User: Which surface of this bacterial tail assembly chaperone does the nanobody cover?
Target: MSKVIDLGVLVKESLEFVVPNGDKFVIPGNISTIFTMKLSKYQQEIGELEDNEKAINTMKTMVLDILSLDKNQTVDMNYIDTNLDDLRFLKAIIESMMEHIRDISKDPN
Starting nanobody: QVQLQESGGGLVQAGGSLRLSCAASGSITDIFYMGWYRQAPGKQREFVAISWEVGPSYAGSVKGRFTISRDNAKNTVYLQMNSLEPEDTAVYYCNVFTVNGRYWGQGTQVTVSA

Model: It covers a mostly helical face, running from target Q43 through the L49–E50 loop to M59, and from L87 to M98. Every structure and binding verdict here comes from computation, not measurement. Numbering runs sequentially along each chain, without an antibody scheme.

User: Binder V99, in CDR3, rests against target L87 and R88. Does V99->T make the binder less effective?

Model: No, it is predicted to be equally effective. Threonine, similar in shape, keeps those contacts. The starting sequence remains the working design.

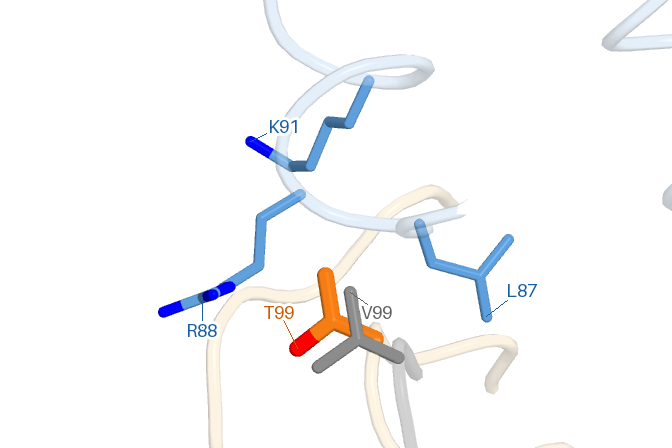
V99->T near target L87, R88 and K91, with the old side chain gray, the new one orange and target residues blue. Each close-up shows one of several predicted models, with close polar atoms joined by dashes; the description keeps to bonds found in a majority of the models.

User: In CDR1, binder F32 touches target M59 and K91. In CDR3, binder R102 hydrogen-bonds to target N52 and the L49 backbone and lies against E50. Is F32->Y/R102->K neutral?

Model: No, it is predicted to be detrimental, and is dropped. Tyrosine keeps K91 but loses M59, while lysine bonds to the backbone at I46, G47 and L49 and leaves E50. Either change could be responsible.

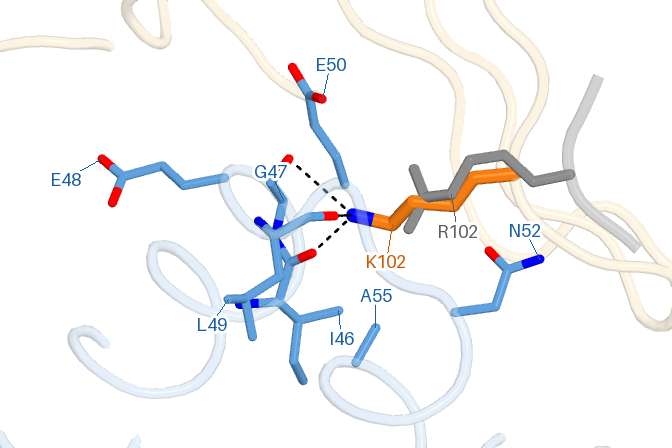
R102->K near target I46, G47, L49, E50 and N52.

User: Would R102->L alone, at that same target loop, disrupt binding?

Model: Yes, predicted binding is severely disrupted, so arginine stays. No reliable complex emerges, probably because leucine's side chain cannot donate hydrogen bonds.

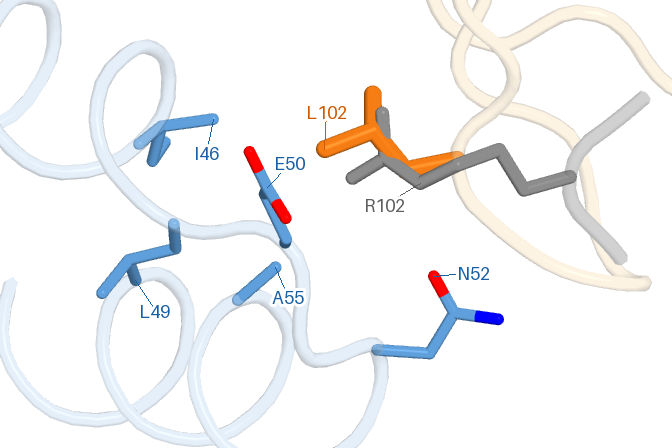
R102->L near target L49, E50 and N52.

User: Back at binder F32, beside target M59 and K91, is F32->L a help, a hindrance or neither?

Model: A predicted help, and it joins the working design. Leucine touches M59 and L87, and binder W52 gains target I94 and E95 while losing Q43. A smaller hydrophobic side chain may let the binder settle better against these helices.

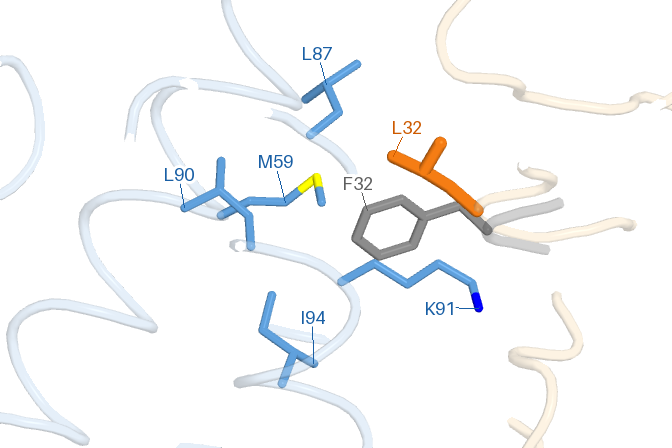
F32->L near target M59, L87, K91 and I94.

User: Binder V99 now touches target L87. Assess whether V99->T gains or loses affinity in this setting.

Model: Likely neither; predicted affinity holds, and valine stays. Threonine only grazes L87 and R88, suggesting that close packing here matters little.

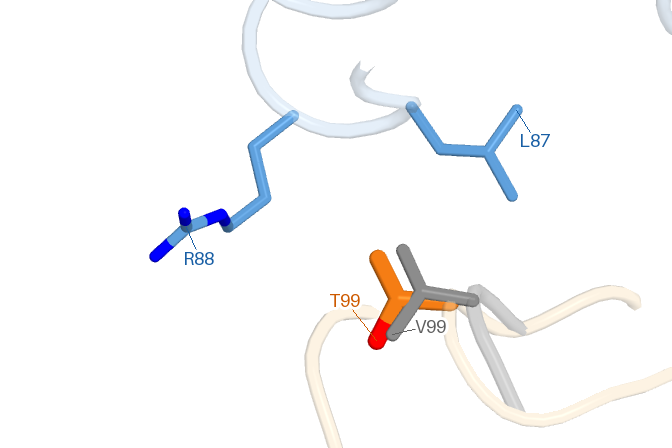
V99->T near target L87 and R88.

User: Binder F97, in CDR3, currently leans on target N52. Tell me whether F97->V gains or loses affinity.

Model: It loses a great deal of predicted affinity and is discarded. With no trustworthy pose to inspect, I can only infer that valine is too small to fill the ring's space.

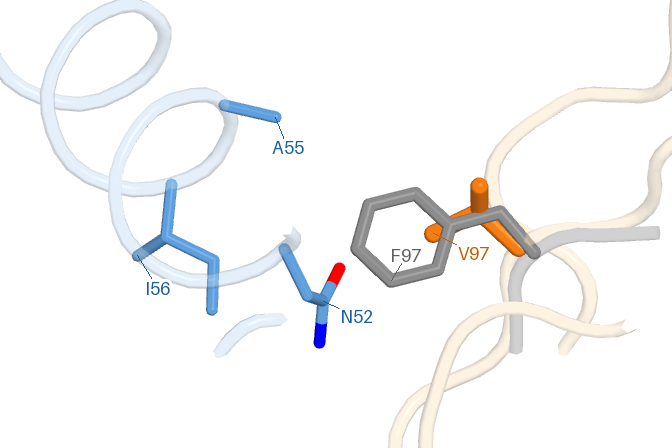
F97->V near target N52, A55 and I56.

User: Binder I31 brushes target K91, while binder W52, in CDR2, lies against I46, M59, I94, E95 and M98. Does I31->V/W52->I weaken binding?

Model: Yes, drastically in the prediction, which finds no dependable arrangement. Losing the broad tryptophan ring is the likelier cause, though the changes are not separated. Neither is kept.

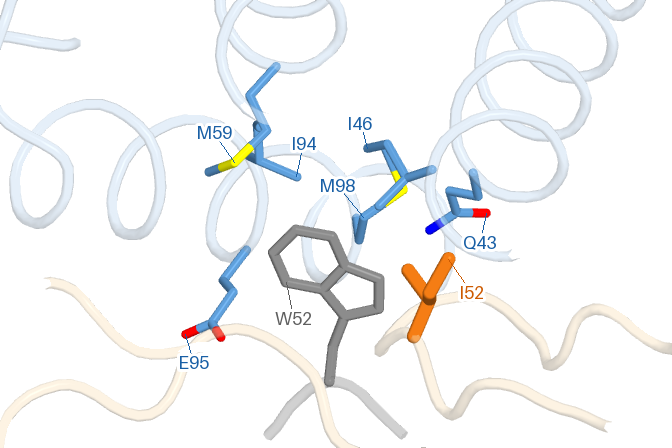
W52->I near target I46, M59, I94, E95 and M98.

User: Binder L32 sits against target M59 and L87. Is L32->Q neutral?

Model: No, it is predicted to be very detrimental, so leucine stays. The binder cannot be placed with confidence, plausibly because a polar amide suits those greasy neighbours poorly.

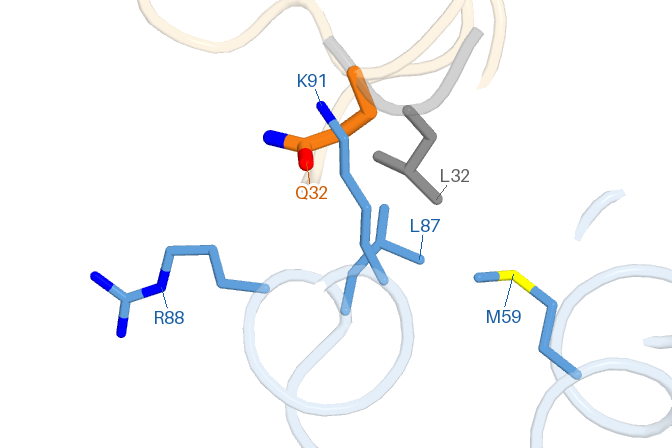
L32->Q near target M59, L87 and K91.

User: Binder R102 now bonds to target N52 and the backbone of L49 and E50. Would R102->F disrupt binding?

Model: Yes, the modelled loss is large, and the change is rejected. Again no convincing complex forms, suggesting that bulk cannot replace arginine's hydrogen bonds.

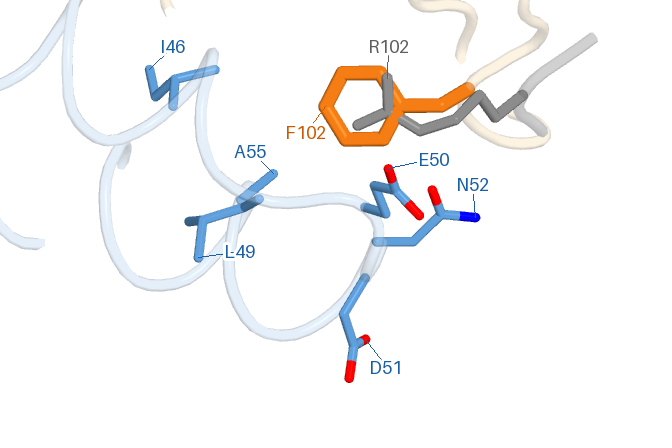
R102->F near target L49, E50 and N52.

User: Binder E53, in CDR2, forms a salt bridge with target K91 and a backbone hydrogen bond with E95, whose like charge is close by. What is your verdict on E53->S?

Model: Neither help nor hindrance in the prediction, so it is not adopted. Serine hydrogen-bonds to E95, and relief from repulsion may offset the lost salt bridge.

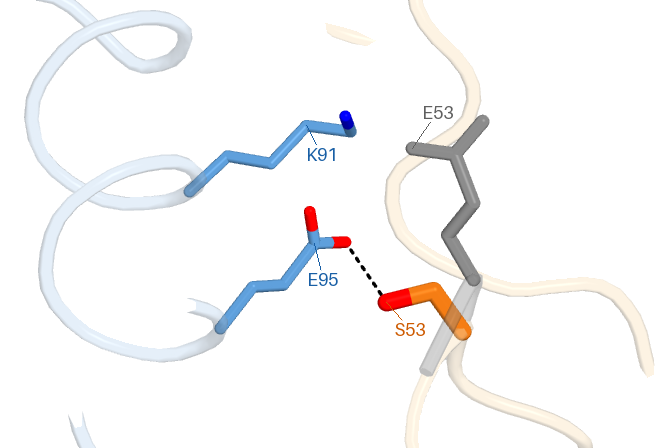
E53->S near target K91 and E95.

User: With binder I31 skimming target K91 and binder R102 holding L49, E50 and N52, assess I31->T/R102->K.

Model: It is expected to lose affinity heavily and is set aside. No credible pose remains. Lysine also appears in an earlier losing pair, which raises suspicion without clearing threonine.

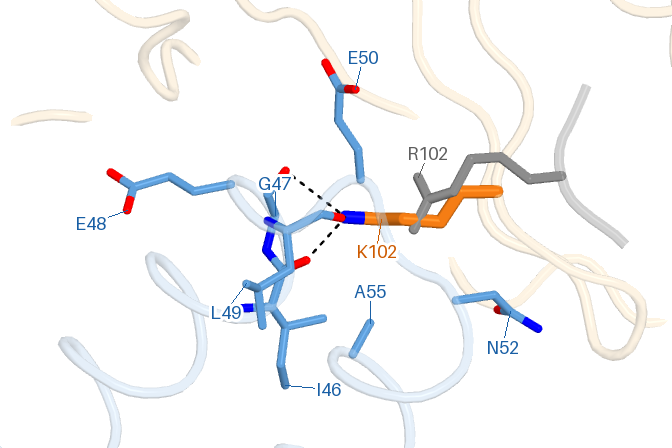
R102->K near target L49, E50 and N52.

User: Binder V54, in CDR2, touches target E95, M98 and E99 and makes a backbone hydrogen bond with the target's own R102. Does V54->L gain or lose affinity?

Model: Neither; predicted affinity is about unchanged, and valine stays. The pose shifts, with leucine meeting L39, S40 and M98 and its backbone bonding to Q43. The new contacts seem merely to replace the old.

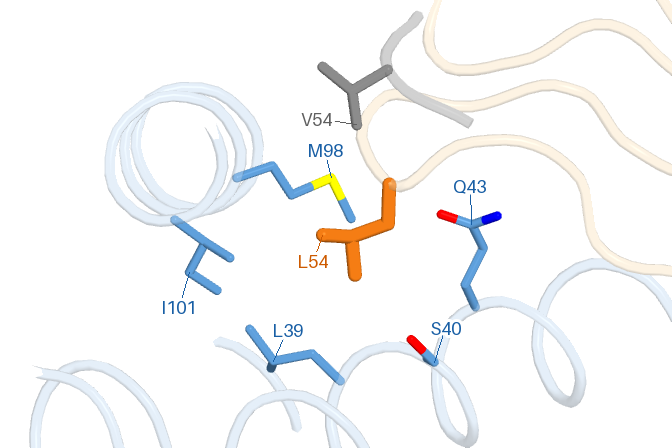
V54->L near target L39, S40, Q43 and M98, with the old binder laid onto the new pose.

User: Binder A59 hardly reaches target Q44. Does A59->T make the binder less effective?

Model: No, it is modelled as equally effective and is not carried forward. Threonine's contact is just as faint, as befits a peripheral position.

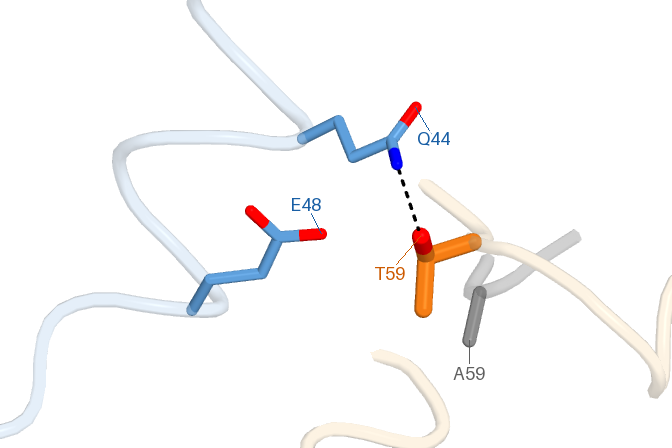
A59->T near target Q44 and E48.

User: Binder E53 still pairs with target K91 while sitting near acidic E95. Is E53->K neutral?

Model: No, it is predicted to be beneficial and enters the working design. Lysine lies along E95 and forms a salt bridge with target E99. Serine also removes the repulsion without any gain, so the added attraction probably matters.

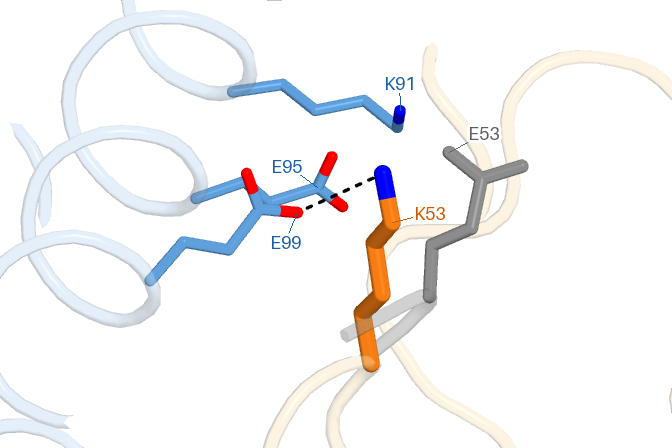
E53->K near target K91, E95 and E99.

User: Binder D30, in CDR1, now touches target K91, and binder P56, in CDR2, has no consistent contact. Would D30->G/P56->I disrupt binding?

Model: No, it enhances predicted binding, and both changes are kept. Glycine scarcely meets K91 and isoleucine finds no steady partner, so their own contacts don't explain it. The loops may readjust, since binder I50 gains target G47, V54 bonds to Q43 and S57 reaches Q44.

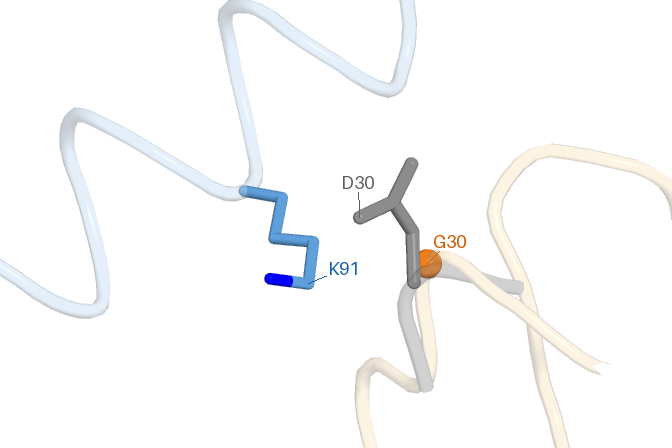
D30->G near target K91.

User: In CDR2, binder G55 grazes target Q43 and binder S57 rests on Q44. Does G55->A/S57->P help, hinder or neither?

Model: It is a major predicted hindrance and is dropped. Both new residues lie toward target R102 in a shifted pose, and binder Y37 and R45 lose their packing against target G47 and E50. Both changes restrict the backbone, which may distort the loop.

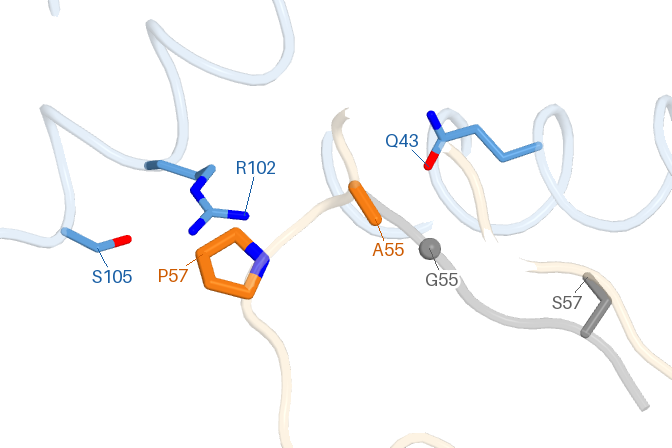
G55->A/S57->P near target Q43, R102 and S105, with the old binder laid onto the new pose.

User: Binder Y58 hydrogen-bonds through its backbone to target Q44. Is Y58->F likely to gain or lose affinity?

Model: Likely neither; computed affinity holds, and tyrosine stays. The backbone bond survives, so the hydroxyl appears dispensable.

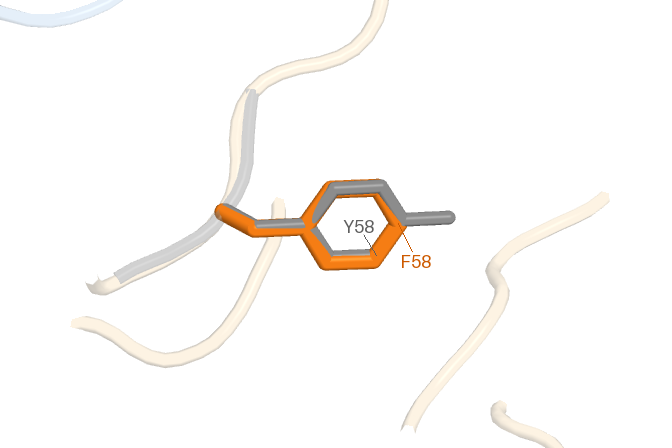
Y58->F, with no target residue close enough to be drawn.

User: Binder S57 touches target Q44, and binder R102 grips L49, E50 and N52. Tell me whether S57->N/R102->H gains or loses affinity.

Model: It loses predicted affinity by a wide margin and is not kept. Asparagine touches Q43 and Q44, while histidine retains the L49 bond but loses those to E50 and N52. Its shorter reach may be the cause, though asparagine could contribute.

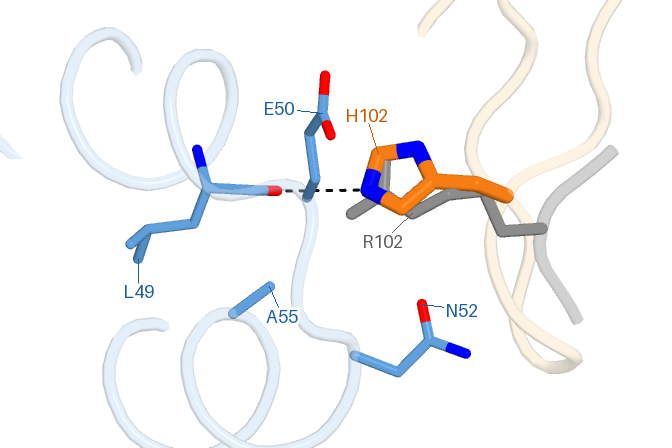
R102->H near target L49, E50 and N52.

User: Binder V54 now bonds to target Q43 and touches M98, E99 and R102, while binder R102 still holds the L49–E50 loop. Does V54->T/R102->K make the binder less effective?

Model: Yes, far less effective in the prediction, so the working design stands. Threonine keeps most contacts and hydrogen-bonds to E99. Lysine bonds to the I46 and L49 backbone but gives up the bonds to E50 and N52. That suggests charge alone cannot replace arginine's branched hydrogen-bonding head, although lysine is never tried by itself.

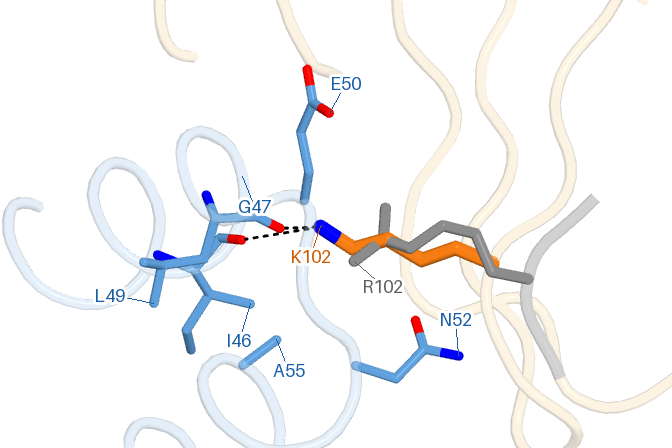
R102->K near target I46, L49, E50 and N52.

User: Which design is best overall, and what does this target want?

Model: The best carries D30->G/F32->L/E53->K/P56->I and is predicted to bind far better than the start, with a confidently modelled interface.
Its sequence: QVQLQESGGGLVQAGGSLRLSCAASGSITGILYMGWYRQAPGKQREFVAISWKVGISYAGSVKGRFTISRDNAKNTVYLQMNSLEPEDTAVYYCNVFTVNGRYWGQGTQVTVSA

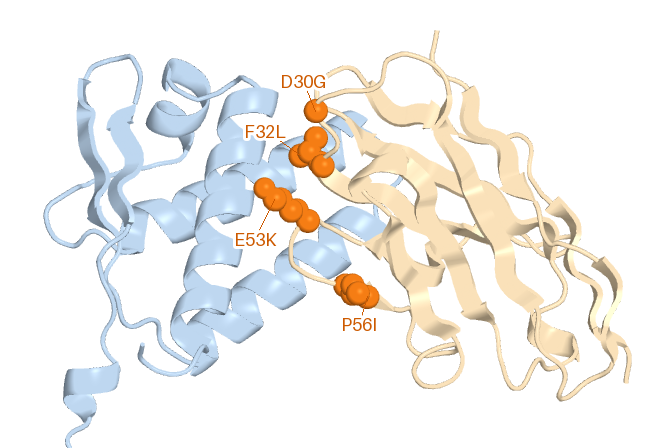
The final complex, with the target pale blue, the binder pale orange and side chains that differ from the start as orange spheres.

The predictions favor arginine at binder 102, bonding to target N52 and the L49–E50 backbone; every variant replacing it fares worse. They favor leucine at binder 32 and phenylalanine at 97 against target M59, probably tryptophan at 52 against I46 and I94, and lysine at 53 facing acidic E95 and E99. Binder G30 and I56 are supported only as a pair.

Framework residues, never varied here, complete the modelled interface: binder Y37 and F47 meet target G47, and R45 and W104 meet E50. Binder positions 54, 58, 59 and 99 tolerate the conservative single changes tried, without gain.

The predictions argue against a polar amide at binder 32, shrinking the aromatic side chain at 97 and probably 52, stiffening CDR2 at 55 and 57 together, and giving up arginine at 102.